Interviewer: The target is a bacterial EndoU domain-containing protein, with this sequence: MGRQRTQGSKSSTRSGDELVDLASSPRRRHIFDGEVRSNGSYGGGHRPGTGFPNKSEFPADCSDDRIMHEISDIATDPSLAWRAGNRPGDIFVSGTRDGIDTEVLIRNNQVCTGYPTNVVRNAP

The starting minibinder is: NIIKKIKKFLDELQKAFKDLVKIYKEVKKKGDKKAKKELEELEGESFLIYLSALKILKRLEKEAKKQ

Structure prediction before any mutation:
Amino acid sequence: MGRQRTQGSKSSTRSGDELVDLASSPRRRHIFDGEVRSNGSYGGGHRPGTGFPNKSEFPADCSDDRIMHEISDIATDPSLAWRAGNRPGDIFVSGTRDGIDTEVLIRNNQVCTGYPTNVVRNAP
Amino acid sequence: NIIKKIKKFLDELQKAFKDLVKIYKEVKKKGDKKAKKELEELEGESFLIYLSALKILKRLEKEAKKQ
């Protein structure tokens, strides 16, 4: 039997005072501003306007708090598929919110990073 | 209180998760593909429980600040 799923049973839009961020402050900074490792490699840095080589950027018209909410909502959505990563304890979850396809890396049960997957990455 | 109890639950879940990861490493080294897949499913259940409980905790903390 096809059980009726009512899309209208809850609003998909949220007010700013309902926004959730499940990442620690260091993980939030990694996601937006990135970090240079001791070996010179660069991780994170998905804030629009950063321009870092090979990085995807979140849309410029999304606030930081909204981006973190989308990451957090994806990480807690039991309907989304997840897959194990290469490192023990790594989990990737992918989802779509407001037309943005995002992949979230969870490491040791914590939000580790998140980045959009439906955008052209910056040039090398 | 409930906030303290959820924090303790999260702490205990993290301790158990570290043991799960150790077991996963042993199973992966041995090449037992069935057990590896089963343990990966447990890791998925663990993160979902953990982050969902963290979401509840943050809501309750926000509500407590409004009083």
């Amino acid at each position: 039997m096809g059980r009726q799923r009512t899309q209208g049973s809850k609003s998909s839009t949220r007010s700013g005072d309902e926004l959730v961020d499940l990442a620690s402050s260091p993980r939030r900074r990694h996601i937006f501003d990135g970090e240079v490792r001791s070996n010179g490699s660069y991780g994170g840095g998905h804030r629009p306007g950063t321009g870092f080589p090979n990085k995807s950027e979140f849309p410029a018209d999304c606030s930081d708090d909204r981006i973190m909410h989308e990451i957090s909502d994806i990480a807690t959505d039991p309907s989304l598929a997840w897959r194990a990563g290469n490192r023990p304890g790594d989990i990737f979850v992918s989802g779509t919110r407001d037309g943005i396809d995002t992949e979230v890396l969870i490491r040791n049960n914590q939000v580790c990073t998140g980045y959009p997957t439906n955008v052209v990455r910056n040039a090398p | 209180n409930i906030i303290k109890k959820i924090k303790k639950f999260l702490d205990e879940l993290q301790k158990a998760f570290k043991d799960l990861v150790k077991i996963y490493k042993e199973v992966k080294k041995k090449g037992d593909k069935k057990a590896k897949k089963e343990l990966e499913e447990l890791e998925g259940e663990s993160f979902l429980i953990y982050l969902s409980a963290l979401k509840i905790l943050k809501r309750l903390e926000k509500e407590a600040k409004k009083q």

Designer: Every structure and binding outcome here comes from computation rather than experimental measurement.

Interviewer: What is the predicted impact of Ser52Ile with Leu54Val on binding strength?

Designer: Predicted binding falls sharply, and the mutant has no reliable docked position. In the starting binder's second helix, Ser52 grazes the target's Thr76 and Leu54 rests against its Leu22. Both replacements branch near the backbone, which can strain a helix, but either could be responsible. The starting design remains the running best.

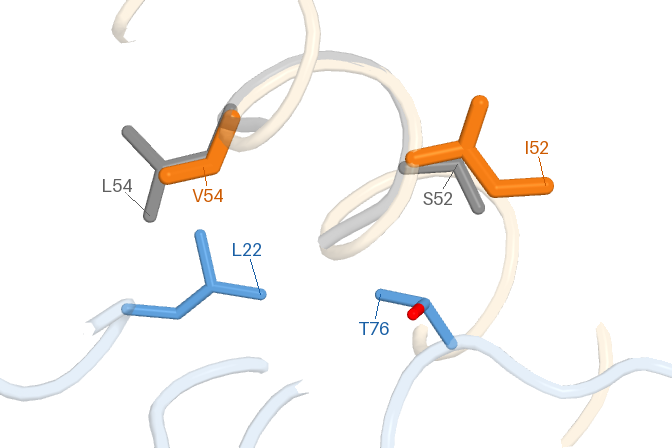
Ser52Ile and Leu54Val laid onto the earlier pose near target Leu22 and Thr76, with old side chains gray, new ones orange and target residues blue. Only one of the repeated predictions is pictured each time, with dashes for its possible hydrogen bonds; the text counts only contacts that most of the models share.

Interviewer: Good or bad for binding: Lys58His?

Designer: Very bad, in the prediction, and again no convincing complex forms. The binder's Lys58 lies against the target's Asp21 and Leu22, where its positive charge may complement the aspartate. Histidine is shorter and mostly neutral, but without a dependable structure the cause is uncertain.

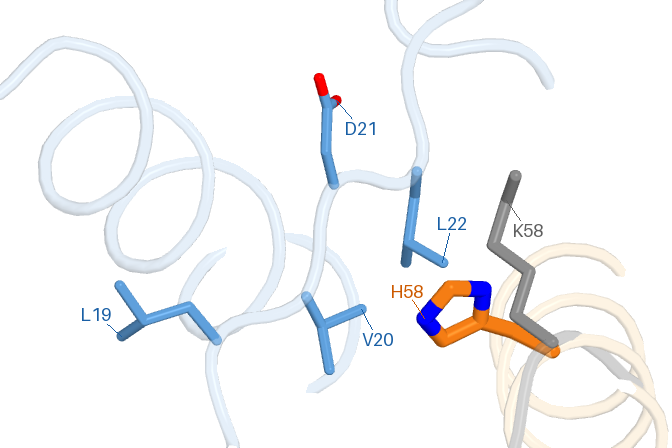
Lys58His laid onto the earlier pose, beside target Asp21 and Leu22.

Interviewer: Does Phe47Ser leave binding intact?

Designer: Yes, and it improves predicted binding. The binder's Phe47 presses on the target's Trp82, Ile91, Val93 and Ile106, and its backbone hydrogen-bonds to Asn109. Serine gives up that packing but still bonds to Asn109. Binder Lys28 and Ser46 also lose hydrogen bonds, so the contacts alone don't explain the gain. Perhaps a small side chain lets the helix settle more comfortably. This becomes the running best.

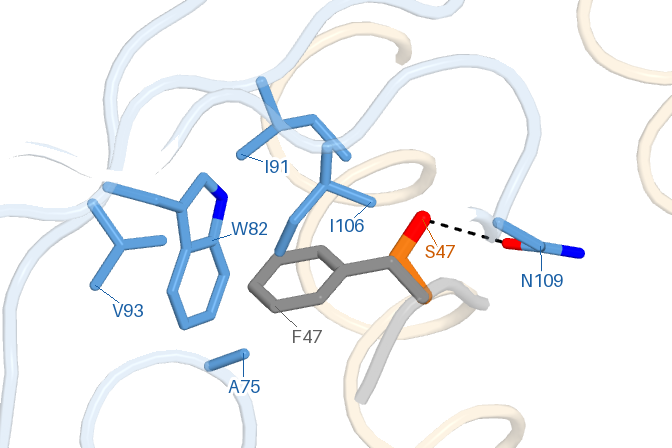
Phe47Ser among target Trp82, Ile91, Val93, Ile106 and Asn109.

Interviewer: How does Gly44Leu affect binding strength?

Designer: Predicted strength is about the same. The binder's Gly44 hardly reaches the target's Trp82 and Ile91, while leucine packs against both, as suits a hydrophobic patch. But binder Glu45 loses Trp82 and Lys55 loses the target's Val20, so gains and losses may cancel. The mutation isn't kept.

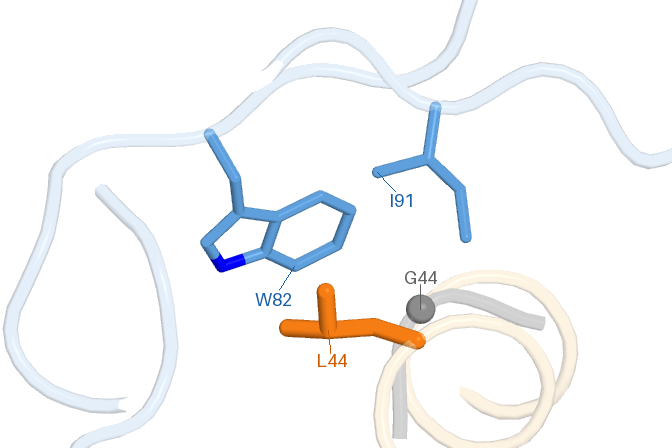
Gly44Leu beside target Trp82 and Ile91.

Interviewer: Is Leu13Gly with Glu40Lys good or bad for binding?

Designer: Neither, as modelled. Position 13, in the binder's first helix, only brushes the target's Asn109 with either residue. Lys40 keeps the glutamate's contact with target Ala84 and adds a hydrogen bond to the backbone of Asp90. That bond may be worth little, or the glycine may offset it by loosening the helix. Neither mutation carries forward.

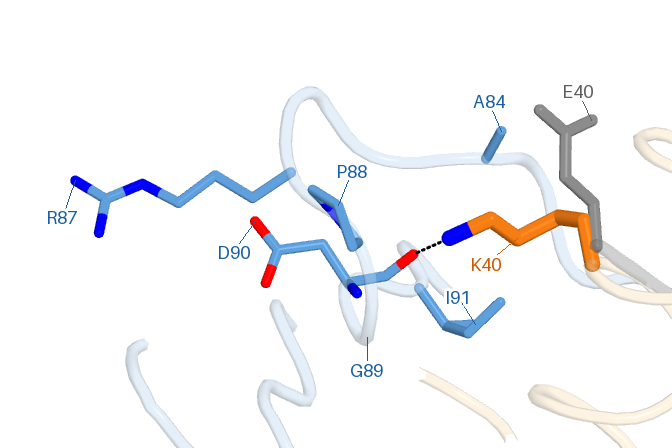
Glu40Lys near target Ala84 and Asp90.

Interviewer: Does binding survive Glu43Trp with Ser47Asn?

Designer: It is predicted to weaken. Binder position 43 goes from skimming the target's Gly89 and Ile91 to packing on Pro88 and Gly89. Asn47 reaches target Ile106 and adds a bond to the backbone of Asn109. However, the binder's Gln14 loses its hold on Asn109, and its Phe17 leaves Gly89. The larger residues may be displacing the first helix's contacts, so the running best stands.

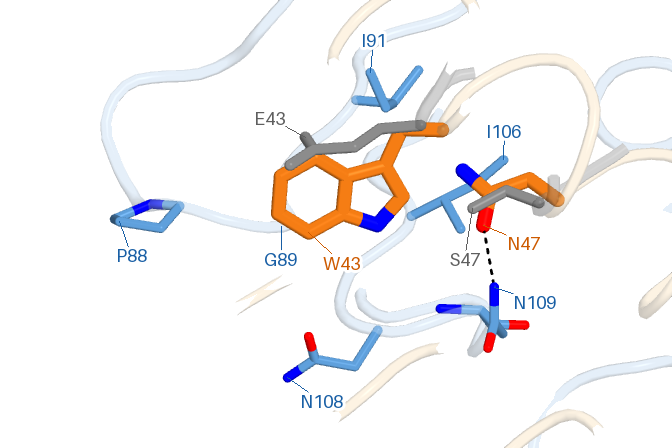
Glu43Trp and Ser47Asn near target Pro88, Gly89, Ile106 and Asn109.

Interviewer: What impact does Ser47Asp have on its own?

Designer: Predicted binding strength decreases. Like asparagine, aspartate touches the target's Ile106 and adds a backbone bond to Asn109, and again the binder's Gln14 loses Asn109. Since the neutral and charged residues show the same pattern, I suspect size and competition for Asn109 more than charge. Serine stays.

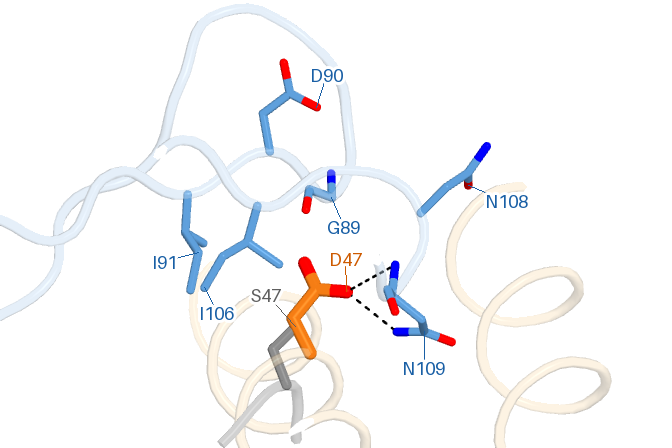
Ser47Asp beside target Ile106 and Asn109.

Interviewer: Good or bad: Phe17Tyr with Lys55Glu?

Designer: Bad for predicted binding. The binder's Tyr17 keeps the phenylalanine's contacts with target Asn108 and Asn109 but loses Gly89. Binder Lys55 packs on the target's Val20 and hydrogen-bonds to Thr76, whereas glutamate only rests on Leu22. A negative charge may also be unwelcome near target Asp73, though the two mutations can't be separated. Both are dropped.

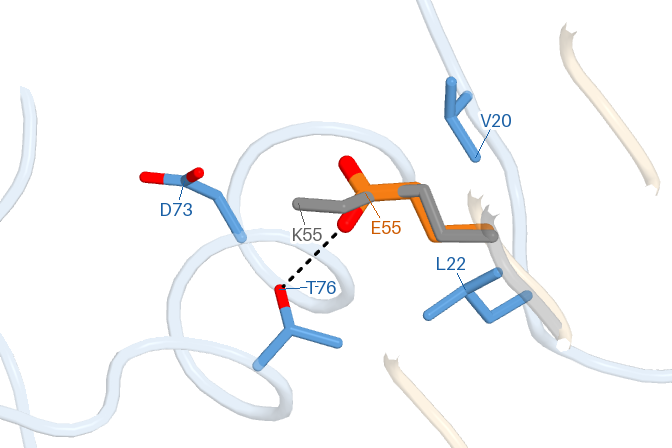
Lys55Glu near target Val20, Leu22, Asp73 and Thr76.

Interviewer: Do Gln14Asn and Leu51Arg leave binding intact?

Designer: Yes, it is essentially untouched in the prediction. The shorter binder Asn14 still bonds to the target's Asn109 but no longer to the backbone of Asn108. Arg51 preserves the leucine's packing on target Ile106 and reaches Ala75, bonding to its backbone. Binder Lys55 trades Val20 and Thr76 for a salt bridge with Asp73. It looks like an even exchange, and the running best is unchanged.

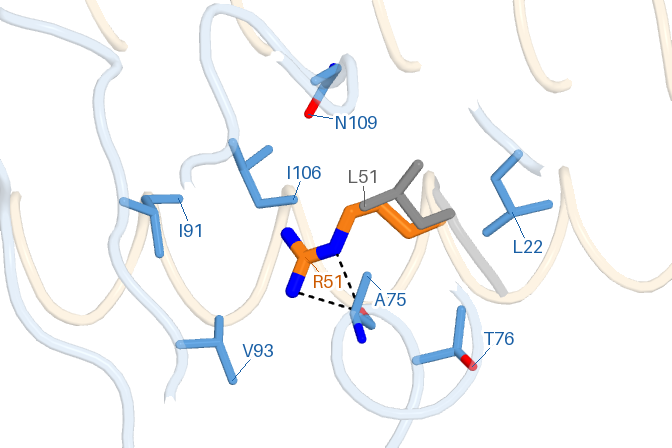
Leu51Arg near target Ala75 and Ile106.

Interviewer: What does Val21Met do to binding strength?

Designer: Very little, by the prediction. The binder's Val21 sits on the target's Pro88, while methionine finds no lasting partner, and the pose shifts. Binder Gln14 and Phe17 lose some contacts, but Glu40 picks up target Pro88 and Leu48 picks up Trp82. The second helix seems to compensate for the first. Valine is retained.

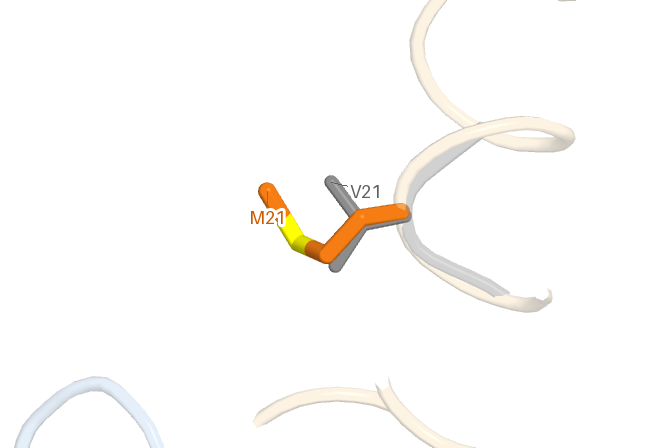
Val21Met with the old binder laid onto the new pose, and no target residue close enough to draw.

Interviewer: Are Tyr50Trp and Lys55Tyr good or bad together?

Designer: Bad, according to the model. The binder's Trp50 lies on the target's Asn109, as tyrosine does. Tyr55 covers target Val20, Leu22 and Thr76 but lacks the lysine's hydrogen bond to Thr76. The pose shifts, and binder Gln14 lets go of both Asn108 and Asn109. The added bulk may cost more in polar contacts than it returns in packing. Neither is kept.

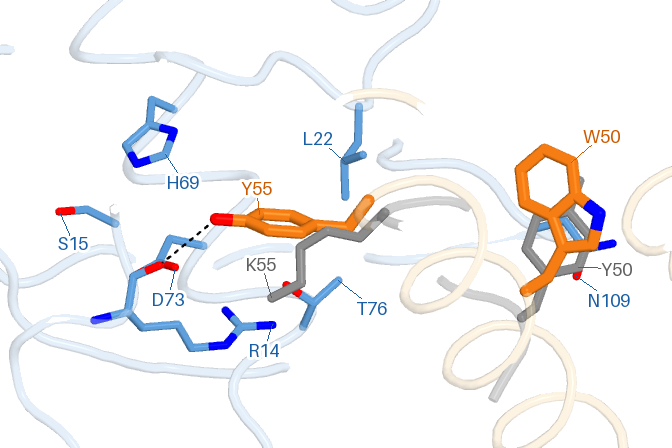
Tyr50Trp and Lys55Tyr near target Leu22, Thr76 and Asn109.

Interviewer: Does binding hold up with Gly44Met and Lys66Arg?

Designer: Yes, and it is predicted to improve. Where the binder's glycine makes almost no contact, Met44 stretches across the target's Trp82, Arg83, Ala84 and Ile91. Binder Leu48 also gains Trp82, while Glu45 loses it. Arg66 just grazes target Asp17, where lysine has no steady contact. Methionine's flexible reach beyond what leucine covers is a plausible reason, though its effect isn't isolated. Both join the running best.

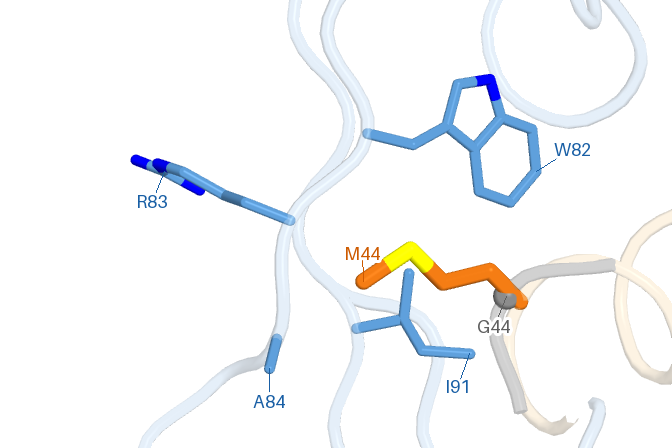
Gly44Met against target Trp82, Arg83, Ala84 and Ile91.

Interviewer: What is the impact of Lys62Leu?

Designer: Computed binding strength decreases. The binder's Lys62 hydrogen-bonds to the backbone of the target's Asp17. Leucine's side chain cannot donate that bond and makes no stable contact. Farther away, binder Met44 loses Arg83 and Ala84, and Leu48 loses Trp82, which suggests the lysine helps hold the whole helix in place. It stays.

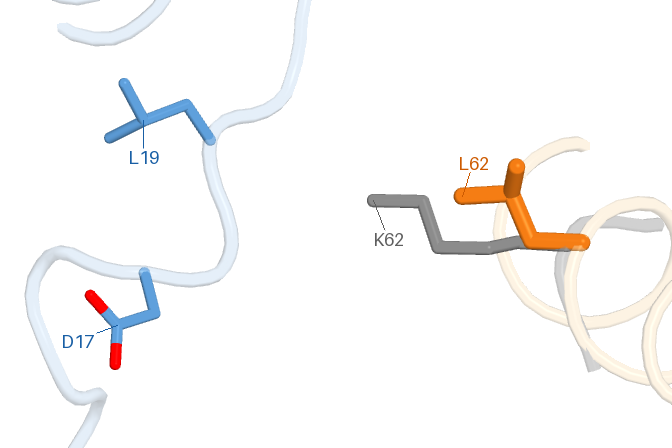
Lys62Leu near target Asp17 and Leu19.

Interviewer: Good or bad for binding: Ala35Lys with Ser46Asn?

Designer: Good, in the prediction. Binder position 35 has no persistent target contact before or after. Ser46 by now only brushes the target's Asn109, and the longer asparagine hydrogen-bonds to it. That pairing of amides is the visible change, although the lysine could help indirectly. This mutant becomes the running best.

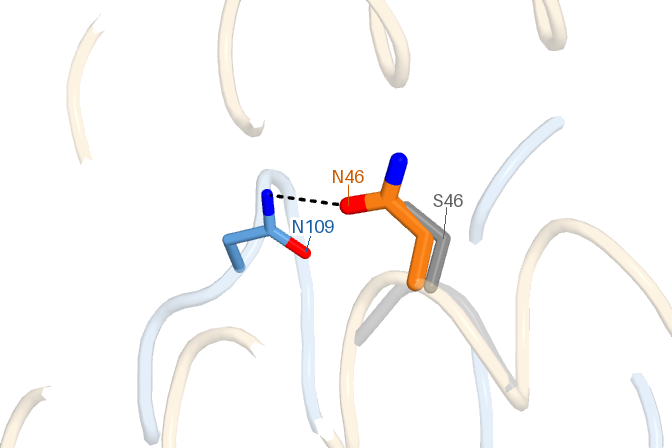
Ser46Asn beside target Asn109.

Interviewer: Do Met44Gly and Ser52Arg leave binding intact?

Designer: No, they impair predicted binding. Returning binder position 44 to glycine strips away its packing on the target's Trp82, Arg83, Ala84 and Ile91. Arg52 does more than serine, bonding to the backbone of target Thr76 and lying against Thr76 and Pro78, but binder Leu48 loses Pro78. The result fits a useful role for methionine, though arginine may share the blame. Both are discarded.

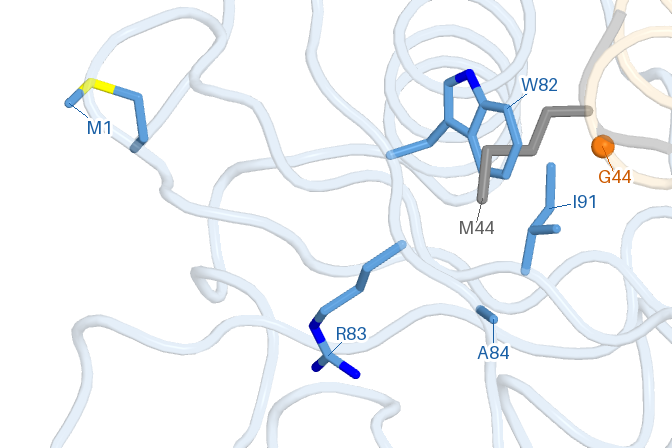
Met44Gly beside target Trp82, Arg83, Ala84 and Ile91.

Interviewer: How does Lys37Glu change binding strength?

Designer: Modelled strength is essentially unaffected. Neither residue at binder position 37 keeps contact with the target, which probably explains why reversing the charge matters so little. The running best stands.

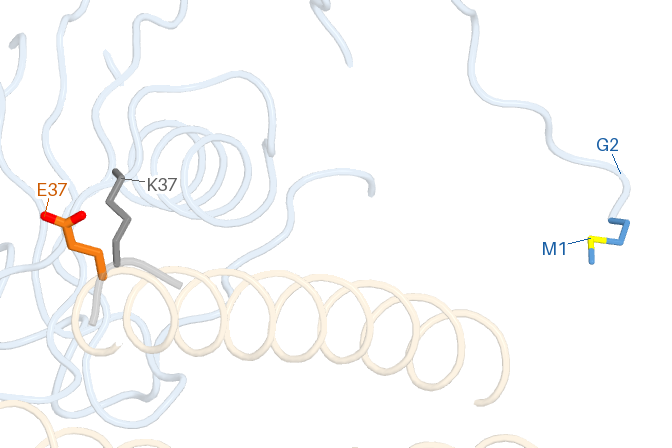
Lys37Glu with target Met1 and Gly2.

Interviewer: Is Glu43Gln with Lys58Phe good or bad?

Designer: Neither, as predicted. The binder's Gln43 skims the target's Gly89 and Ile91, just as glutamate does. Phe58 keeps target Asp21 and swaps Leu22 for Val20, while binder Lys55 takes up Leu22 and Met44 loses some packing. So position 58 can do without a positive charge in this setting, and charge alone is unlikely to explain the histidine result. Neither mutation is adopted.

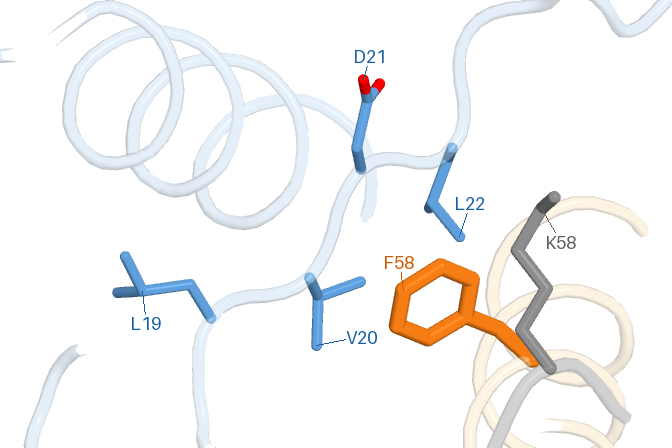
Lys58Phe near target Val20, Asp21 and Leu22.

Interviewer: Does binding withstand Tyr50Pro with Lys55Val?

Designer: No, predicted binding is severely impaired, with no trustworthy placement on the target. In the running best, Tyr50 rests on the target's Asn109, and Lys55 touches Val20 and bonds to Thr76. Proline tends to break a helix, and valine's side chain cannot hydrogen-bond, so either could contribute. Both are dropped.

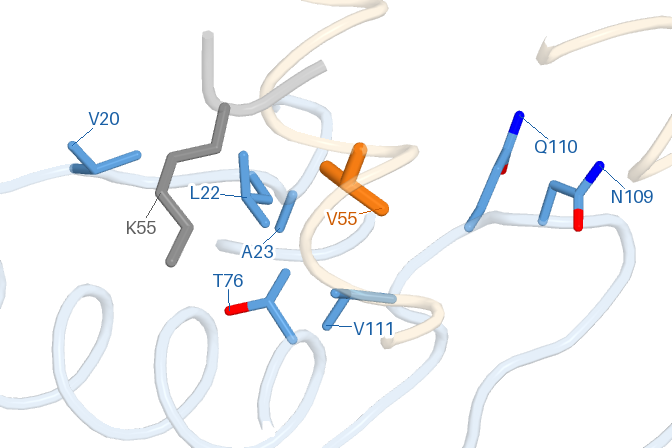
Lys55Val laid onto the earlier pose, near target Val20 and Thr76.

Interviewer: What is the impact of Leu48Val with Tyr50Leu?

Designer: Predicted binding drops steeply. The binder's shorter Val48 keeps the target's Pro78 and Trp82 but loses Thr76, and Leu50 still touches Asn109. Binder Lys58 loses target Asp21, while Lys55 gains a salt bridge with Asp73. These modest changes don't account for so large a fall. The running best stays.

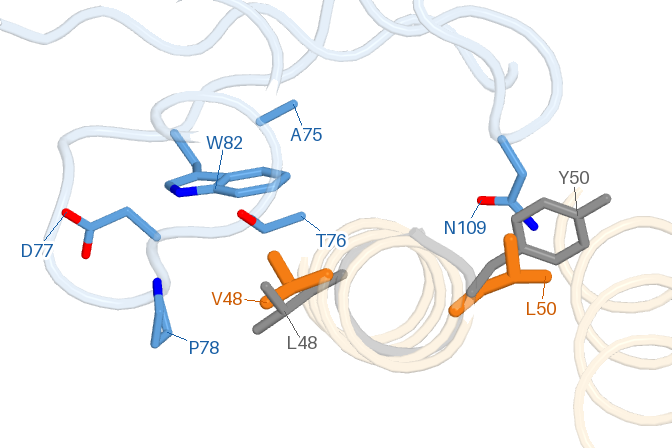
Leu48Val and Tyr50Leu near target Thr76, Pro78, Trp82 and Asn109.

Interviewer: Which design is best overall?

Designer: The one carrying Ala35Lys, Gly44Met, Ser46Asn, Phe47Ser and Lys66Arg. It is predicted to bind far better than the starting design, with a confidently modelled interface. Its sequence is: NIIKKIKKFLDELQKAFKDLVKIYKEVKKKGDKKKKKELEELEMENSLIYLSALKILKRLEKEAKRQ

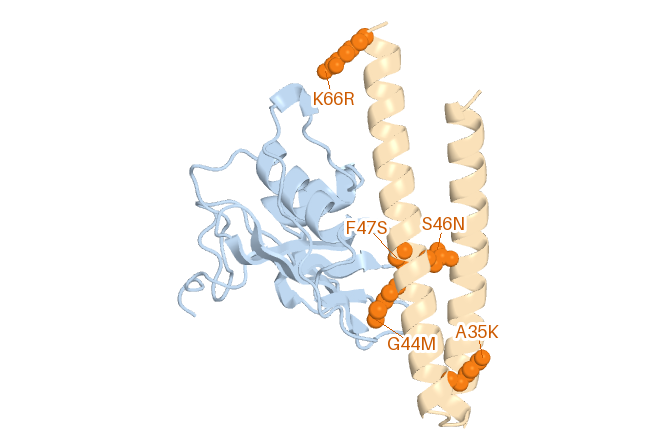
The final complex, with the target pale blue, the binder pale orange and side chains that differ from the start as orange spheres.

Interviewer: What does this target want from a binder?

Designer: The predictions favor polar partners around the target's Asn109: binder Gln14, Asn46 and a small Ser47, with Phe17 and Tyr50 packed alongside. They also favor hydrophobic cover nearby, with a long, flexible Met44 across the target's Trp82, Ala84 and Ile91, and Leu48 over Thr76, Pro78 and Trp82.

Farther along that helix, the best design sets Leu51 on the target's Ile106 and Leu54 on its Leu22. Binder Lys55 and Lys62 supply long hydrogen-bond donors for Thr76 and the backbone of Asp17, and Lys58 lies over Asp21 and Leu22. In the first helix, Val21, Tyr24 and Lys25 meet target Pro88, though the valine's contact appears dispensable.

The predictions argue against phenylalanine, asparagine or aspartate at binder position 47, histidine at 58 and leucine at 62. Proline or branching near the backbone in the second helix also fares badly, as do replacements of Tyr50 and Lys55, though all that evidence comes from paired mutations. Above all, the predictions favor new contacts that leave existing ones in place, especially the bond from binder Gln14 to target Asn109.